# An antibody Fv against a DUF3606 domain

The binder covers a largely helical surface of a DUF3606 domain-containing protein from Pseudomonadota, where arginines and lysines surround a small hydrophobic patch. All structures and binding effects here are computed predictions, not experimental findings.

Target sequence: MSDKVTISDIRRAGHCVSGAKAWFERHNLDFRDFIKNGIDEETFLASGDALGVAVVEHKRKLGNDG

Starting Fv: VH: EVQLQESGPGLAKPSQTLSLTCSVTGSSITRGTWNWIRKFPGNKLEYMGYIDFSGSTYYNPSLKSQISITRDTSKNHYYLQLNSVTTEDTATYYCARENRRKSNLGVWGTGTTVTVSS VL: DIVLTQSPASLPVSLGQRATISCRASKSFDPDIALLLHWYQQKPGQPPKPLIYLLDDLESGVPARFSGSGSGTDFTLNIHPVEEEDAATYYCQHSFDYPFTFGGGTKLEIK

The predicted pose of the binder on its target:
Amino acid sequence: MSDKVTISDIRRAGHCVSGAKAWFERHNLDFRDFIKNGIDEETFLASGDALGVAVVEHKRKLGNDG
Amino acid sequence: EVQLQESGPGLAKPSQTLSLTCSVTGSSITRGTWNWIRKFPGNKLEYMGYIDFSGSTYYNPSLKSQISITRDTSKNHYYLQLNSVTTEDTATYYCARENRRKSNLGVWGTGTTVTVSS
Amino acid sequence: DIVLTQSPASLPVSLGQRATISCRASKSFDPDIALLLHWYQQKPGQPPKPLIYLLDDLESGVPARFSGSGSGTDFTLNIHPVEEEDAATYYCQHSFDYPFTFGGGTKLEIK
């Protein structure tokens, strides 16, 4: 099972929280649930958007969530 | 369980470079995001910056000309360096790990007090 | 920088009463982003201890007499009933954006 993407991953990839909210709305994804629970990598990547790929790649670097 | 412990000189003189160490046990610093926070004598807290699992850093702009955060992964330590300190840098310094899921500062060290005076 | 202004700075309260601590943000946030507001409890000689995260979720081991709420610019920590061990300084902290900032603290004292 893929690890969850969190708002912390988005911030560390260089994106602001309001930009993330707009992105979630554009992709019909529940931002409130994301903040509270995170989102699966697979669901996040399913958008096919370059932002989602960049955030996941940043999260996967050595030392992230062990 | 993750534990953090700060160490430092206790006393520094103005214009010197302040160097602090955070010793981490129970987790590798190559995982997670590792922060510095300080508490001033008036009980105000200031977020100073982080070093993350990849070695990338963030510095509070209020400190950017002064602050450096580095690490030694073989010792599982990370460090705070403040250049050109003044008496305004007198504080208790804390290291802390971000909780990635909760988005808060989940685990804190016990703190080390540094007094900057002539 | 987002400024968090806590009030009151000092809060004397009798055992069994309600304590209400305010944290006001310098800009307004939509309800989902406002979730990124956290609370810490700090007792003398100890580091800050996480208390409430993501606005209203209690940290493990925190009793149900603690609660958090808020929206827009206004955030509240509520303690009811106040017990002896609640004497501490309480800080709000946001993770809306970097740099994270803290409120100035509220010292809860038992009368």
């Amino acid at each position: 099972m893929s690890d969850k993407v969190t708002i912390s991953d988005i911030r560390r990839a260089g994106h602001c929280v309001s930009g993330a909210k707009a992105w979630f709305e554009r992709h019909n994804l529940d931002f409130r649930d994301f903040i509270k629970n995170g989102i699966d990598e697979e669901t996040f990547l399913a958008s096919g958007d370059a932002l989602g790929v960049a955030v996941v790649e940043h999260k996967r670097k050595l030392g992230n969530d062990g | 369980e993750v534990q953090l412990q700060e160490s430092g000189p206790g006393l520094a003189k103005p214009s010197q470079t302040l160097s602090l160490t955070c010793s981490v046990t129970g987790s590798s610093i190559t995982r997670g995001t590792w922060n510095w926070i300080r508490k001033f004598p008036g009980n105000k807290l200031e977020y100073m910056g982080y070093i993350d699992f990849s070695g990338s850093t963030y510095y509070n702009p209020s400190l950017k000309s002064q602050i450096s955060i580095t690490r030694d992964t073989s010792k599982n330590h990370y460090y705070l360096q403040l250049n050109s300190v003044t008496t305004e840098d007198t504080a208790t310094y804390y290291c802390a790990r971000e909780n990635r899921r909760k988005s808060n500062l989940g685990v804190w060290g016990t703190g080390t007090t540094v007094t900057v005076s002539s | 920088d987002i400024v968090l202004t806590q009030s009151p700075a000092s809060l004397p309260v009798s055992l069994g009463q309600r304590a209400t601590i305010s944290c006001r943000a310098s800009k307004s946030f939509d309800p989902d982003i406002a979730l990124l507001l956290h609370w810490y409890q700090q007792k003398p000689g100890q580091p800050p201890k996480p208390l409430i995260y993501l606005l209203d979720d209690l940290e493990s081991g925190v009793p149900a007499r603690f609660s958090g709420s808020g929206s827009g610019t206004d955030f509240t920590l509520n303690i009811h009933p106040v017990e002896e061990e609640d004497a501490a300084t309480y800080y709000c902290q946001h993770s809306f954006d970097y740099p994270f900032t803290f409120g100035g603290g509220t010292k809860l004292e038992i009368k």

Numbering runs sequentially along each chain. Residues without a heavy-chain or light-chain label belong to the target. The baseline is the best design so far, initially the starting Fv.

## Around Arg11, Arg12 and His58

The first design changes heavy-chain threonine 33 to glutamate and light-chain serine 95 to asparagine. The threonine hydrogen-bonds to Arg12, and the serine's backbone to Arg11. This variant is predicted to engage the target more strongly, and becomes the baseline. The glutamate forms a salt bridge with Arg12, while the asparagine keeps the backbone bond. Charge pairing may explain the gain, though neither change is tested alone.

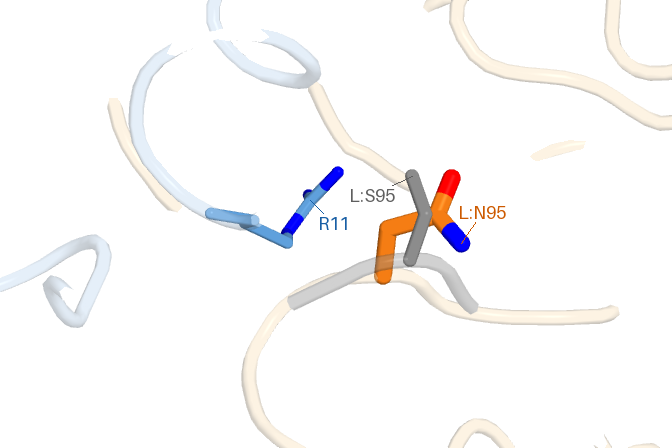
Light-chain serine 95 to asparagine beside Arg11, with the old side chain gray, the new one orange and target residues blue. Dashes in these pictures mark polar contacts in a single prediction; the discussion ignores those that don't recur across predictions.

Next comes heavy-chain phenylalanine 53 to histidine, replacing a CDR2 ring that rests against Lys61 and Leu62. The model indicates a probable improvement, and the change is kept. Histidine hydrogen-bonds to the backbone of His58 and Lys59, and heavy-chain Asp52 gains a bond to His58. A compact polar ring seems to suit this exposed backbone.

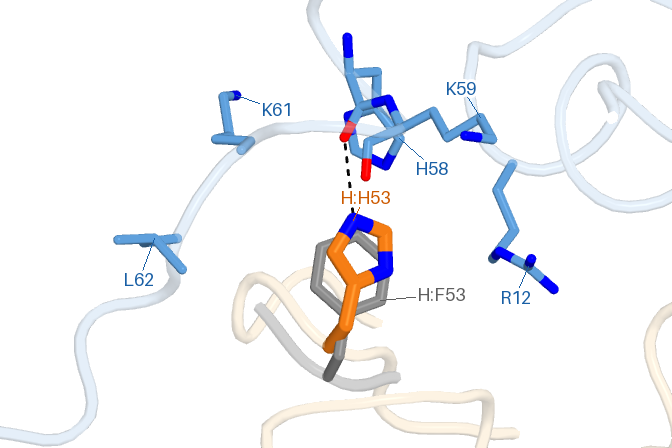
Heavy-chain phenylalanine 53 to histidine, with His58, Lys59, Lys61 and Leu62.

Heavy-chain asparagine 99 to aspartate alters a CDR3 residue with no stable target contact. The predicted outcome is essentially unchanged affinity, so the baseline stays. Aspartate finds no partner either, suggesting that negative charge alone is not enough.

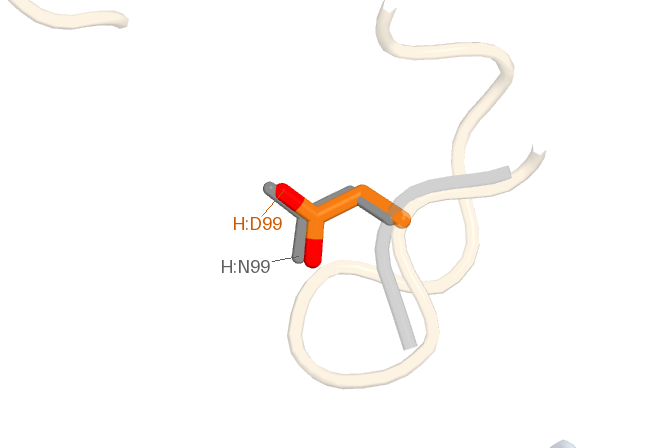
Heavy-chain asparagine 99 to aspartate, with no target residue close enough to draw.

## The hydrophobic patch and the CDR3 loops

This design changes light-chain leucine 36 to tyrosine and leucine 54 to valine. The first leucine touches Ile7, Val17 and Ile35, the second Ile35 and Lys36. The expected effect on affinity is strongly detrimental, and both changes are dropped. Tyrosine reaches the same partners, but valine loses Ile35. Crowding by the ring or the valine's shorter reach could be responsible.

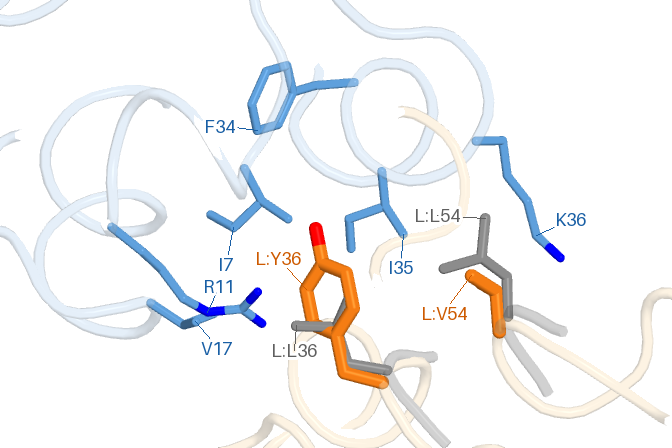
Light-chain leucine 36 to tyrosine and leucine 54 to valine, with Ile7, Val17, Ile35 and Lys36.

Light-chain leucine 36 to asparagine revisits that patch, alongside light-chain tyrosine 98 to lysine, which replaces a ring lying against Arg11. The pair is predicted to leave the binder about as able to bind, and is not kept. Both new residues hydrogen-bond to Arg11, the lysine to its backbone, perhaps offsetting the lost hydrophobic contact.

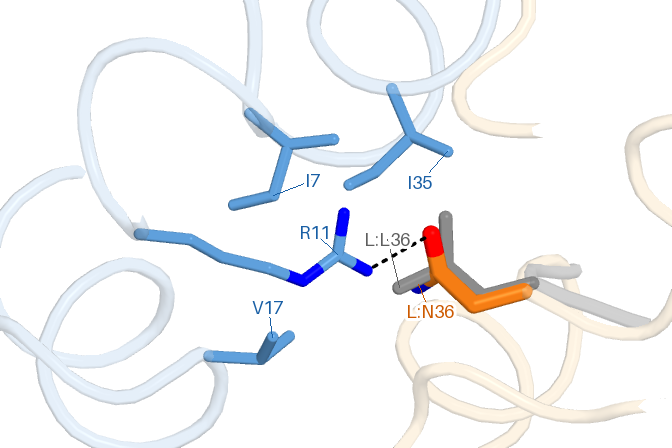
Light-chain leucine 36 to asparagine, with Ile7, Arg11, Val17 and Ile35.

The next design changes heavy-chain arginine 100 to serine, heavy-chain arginine 101 to leucine and light-chain tyrosine 98 to leucine. The first arginine pairs with Asp9 but lies near the positive Arg12 and Lys59, the second only grazes the target, and the tyrosine contacts Arg11. This variant engages the target more strongly in the model and becomes the baseline. Serine hydrogen-bonds to Thr6 and Arg12, the heavy-chain leucine meets Lys4 and Thr6, and the light-chain leucine retains Arg11. Reduced repulsion plausibly outweighs the lost salt bridge, but the three contributions cannot be separated.

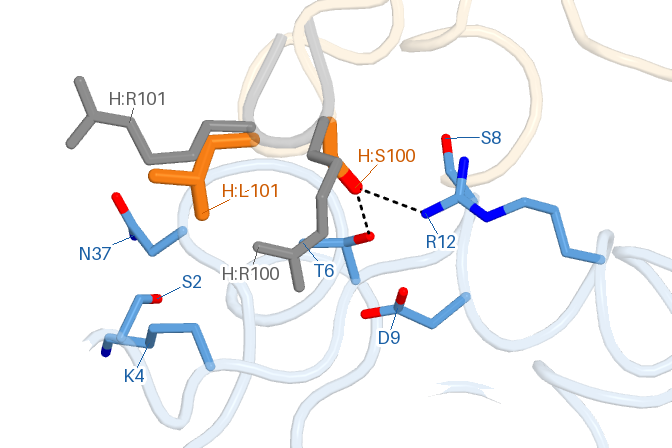
Heavy-chain arginine 100 to serine and arginine 101 to leucine, with Lys4, Thr6, Asp9 and Arg12.

## Lys21 and the light-chain CDR1

Heavy-chain glutamate 33 to glycine comes with light-chain proline 31 to isoleucine and isoleucine 33 to proline. The glutamate pairs with Arg12, the original proline brushes Arg32, and the original isoleucine covers Val17 and Ser18. The prediction is a probable impairment, so the baseline holds. The new isoleucine reaches Ser18 and Lys21, but glycine cannot pair with Arg12, and light-chain Asp30 and Asp32 lose their bridges to Lys21. Those missing charge pairs are a likely cause.

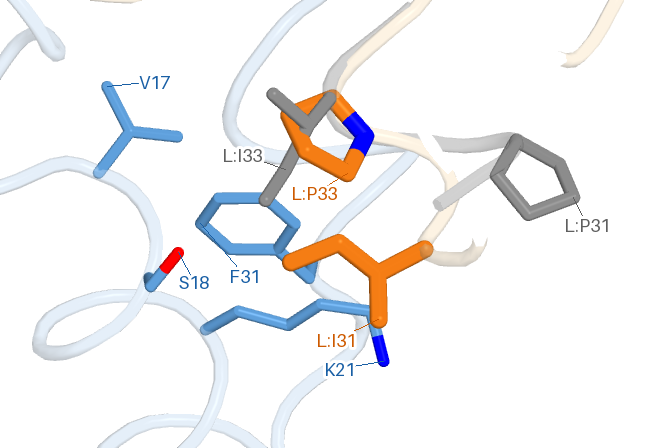
Light-chain proline 31 to isoleucine and isoleucine 33 to proline, with Val17, Ser18 and Lys21.

Another design combines heavy-chain tyrosine 50 to leucine with light-chain aspartate 30 to glutamate and isoleucine 33 to tyrosine. The original residues contact Arg12, Lys21 and the Val17–Ser18 pair, respectively. The predicted outcome is a large loss of affinity, and none is kept. Glutamate preserves the Lys21 salt bridge and the new tyrosine adds contacts, but leucine misses Arg12. Losing the ring against that arginine may be the cost.

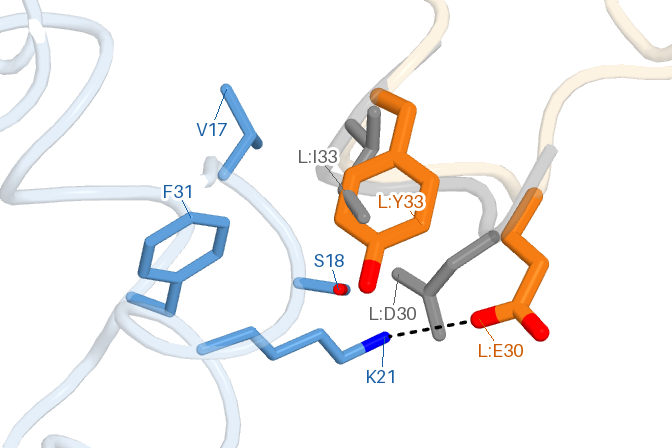
Light-chain isoleucine 33 to tyrosine and aspartate 30 to glutamate, with Val17, Ser18, Lys21 and Phe31.

Heavy-chain serine 103 to methionine joins light-chain aspartate 30 to tryptophan and leucine 54 to aspartate. The serine skims Ile7, Ser8 and Arg11, the aspartate pairs with Lys21, and the leucine lies against Ile35 and Lys36. The modelled effect on affinity is severely detrimental, leaving the baseline in place. Methionine reaches Ile7, but tryptophan cannot form the salt bridge and the new aspartate hardly meets the target. Either loss could matter.

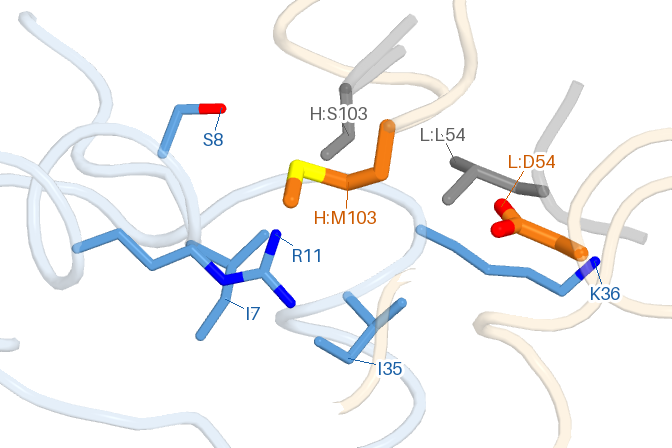
Heavy-chain serine 103 to methionine and light-chain leucine 54 to aspartate, with Ile7, Ile35 and Lys36.

## The His58 and Arg32 flanks

Heavy-chain histidine 53 to tyrosine replaces the ring bonded to the backbone of His58 and Lys59. The change is expected to leave the binder less able to bind, and is dropped. Tyrosine spreads across Arg12, His58, Lys59 and Leu62, but the backbone bonds vanish, as does the bond from heavy-chain Asp52 to His58. Broader contact apparently cannot replace them.

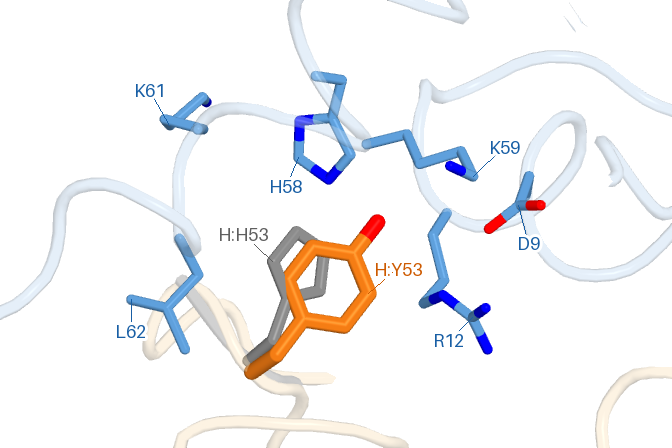
Heavy-chain histidine 53 to tyrosine, with Arg12, His58, Lys59 and Leu62.

Light-chain leucine 35 to aspartate alters a contact with Arg32, Ile35 and Lys36. The variant is predicted to engage the target about as strongly as the baseline, which stays. The aspartate bridges to Arg32 while light-chain Asp32 loses that same partner, so one salt bridge seems merely to replace another.

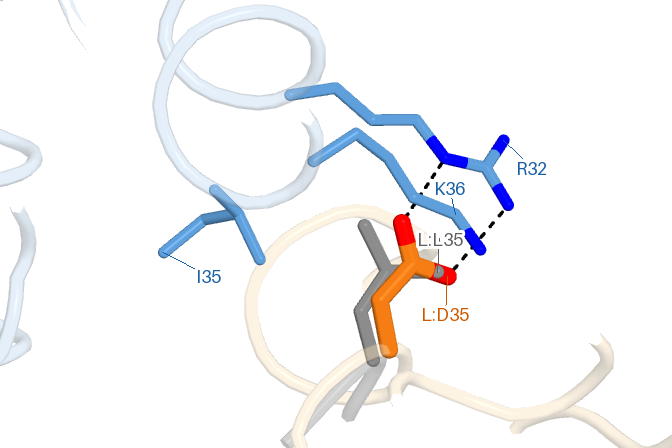
Light-chain leucine 35 to aspartate, with Arg32, Ile35 and Lys36.

This design changes heavy-chain serine 54, heavy-chain glutamate 98 and light-chain leucine 98 all to glutamine. The serine touches Lys61, the glutamate Ser8 and Arg12, and the leucine Arg11. The computed result is a probable impairment, and the design is set aside. Heavy-chain Gln54 bonds to His58 as heavy-chain Asp52 lets go, and heavy-chain Gln98 turns the Arg12 salt bridge into a neutral hydrogen bond. Both shifts may contribute.

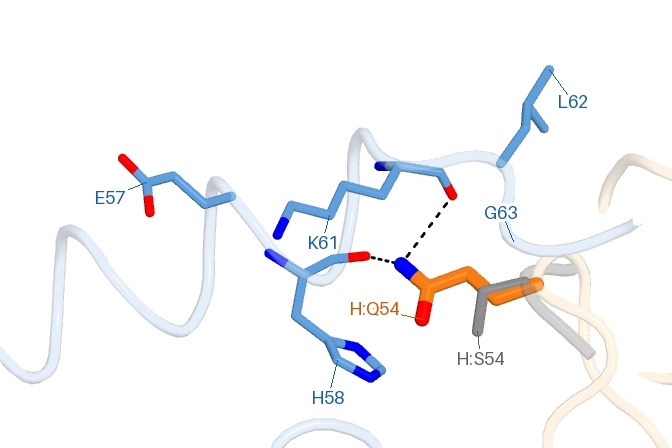
Heavy-chain serine 54 to glutamine, with His58, Lys61 and Leu62.

## Arg12 and the heavy-chain CDR2

Heavy-chain tyrosine 50 to lysine and leucine 101 to methionine accompany light-chain aspartate 30 to leucine. The old residues contact Arg12, the Lys4–Thr6 stretch and Lys21, respectively. Affinity is predicted to fall sharply, so nothing carries forward. Lysine finds no partner, methionine shifts to Asn37, and the Lys21 bridge from that light-chain position disappears. Bonds to His58 also go, so the damage probably has several sources.

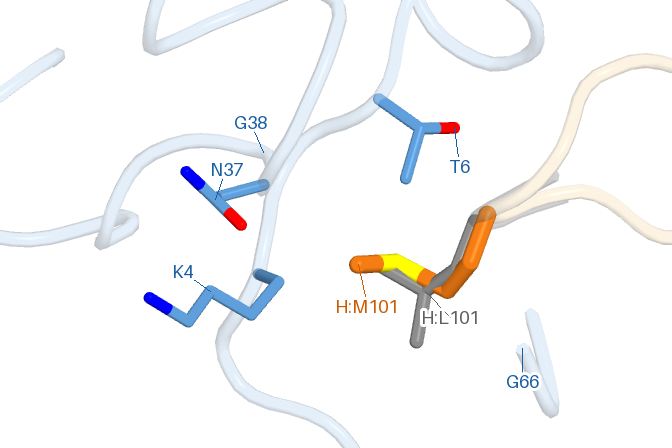
Heavy-chain leucine 101 to methionine, with Lys4, Thr6 and Asn37.

Heavy-chain tyrosine 50 to arginine again replaces the ring against Arg12, together with light-chain phenylalanine 96 to leucine, at a position that only brushes Val17. The expected effect on affinity is strongly detrimental, and the baseline remains. Leucine gains contacts with Arg11 and Val17, but arginine makes no lasting contact and bonds to His58 break. As with leucine and lysine here, the missing ring is a suspect, though never isolated.

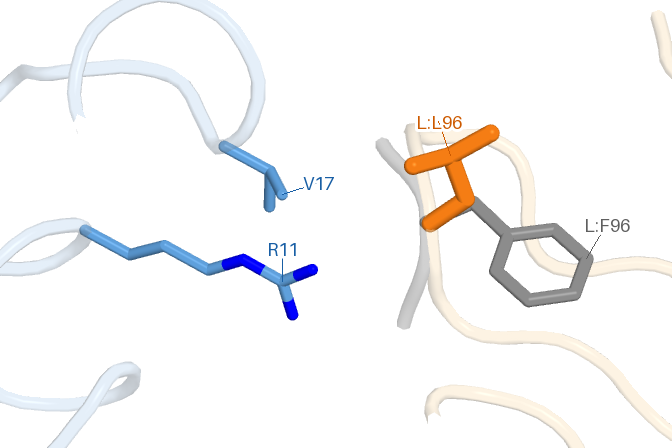
Light-chain phenylalanine 96 to leucine, with Arg11 and Val17.

Heavy-chain histidine 53 to arginine again replaces the partner of the His58–Lys59 backbone. It is predicted to leave the binder much less able to bind, and is dropped. Arginine pairs with Asp9 and keeps the Lys59 bond, but sits near Arg12, which loses contact with heavy-chain Tyr50. Repulsion and the loss of bonds to His58 likely outweigh the new bridge.

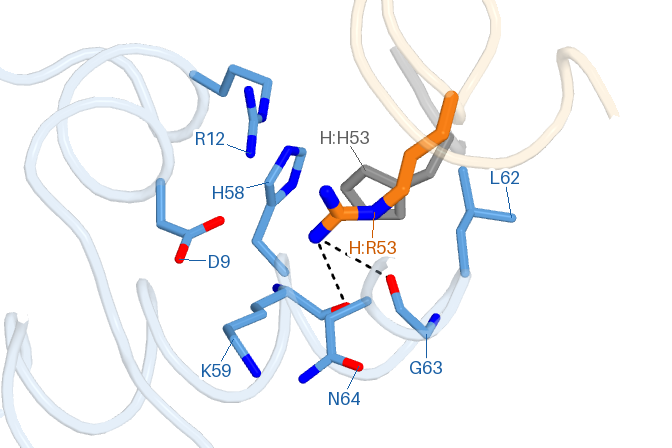
Heavy-chain histidine 53 to arginine, with Asp9, Arg12, His58 and Lys59.

## The whole interface

The best design carries heavy-chain Glu33, His53, Ser100 and Leu101 with light-chain Asn95 and Leu98. It is predicted to bind far better than the starting Fv, with a confidently modelled interface.

Final Fv: VH: EVQLQESGPGLAKPSQTLSLTCSVTGSSITRGEWNWIRKFPGNKLEYMGYIDHSGSTYYNPSLKSQISITRDTSKNHYYLQLNSVTTEDTATYYCARENSLKSNLGVWGTGTTVTVSS VL: DIVLTQSPASLPVSLGQRATISCRASKSFDPDIALLLHWYQQKPGQPPKPLIYLLDDLESGVPARFSGSGSGTDFTLNIHPVEEEDAATYYCQHNFDLPFTFGGGTKLEIK

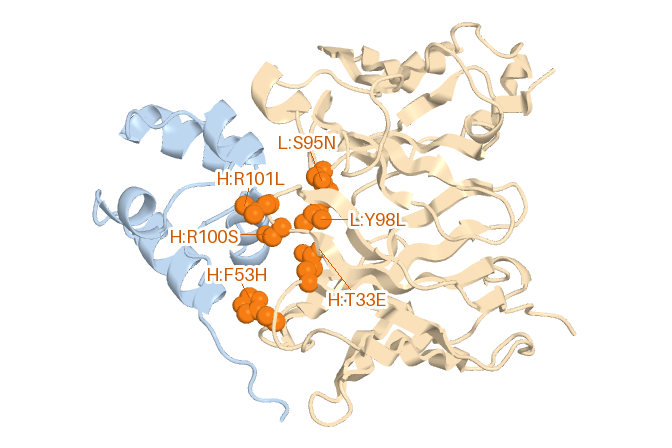
The final complex, with the target pale blue, the binder pale orange and changed side chains as orange spheres.

The predictions favor surrounding Arg12 with heavy-chain Glu33, Glu98, Ser100 and the ring of Tyr50, while heavy-chain Asp52 and His53 hydrogen-bond to His58 and the adjacent backbone. They favor light-chain aspartates at 30, 32, 56 and 57 facing Lys21, Arg32 and Lys36, and light-chain Ile33 and Leu54 against Val17 and Ile35. Some of these preferences rest only on combined changes or on contacts never varied. Light-chain positions 35 and 98 appear more tolerant.

The models argue against positive side chains near Arg12, even when they reach Asp9, and against trading well-placed hydrogen bonds or salt bridges for bulk. Added acids appear useful only where they reach a positive partner without displacing an existing pair.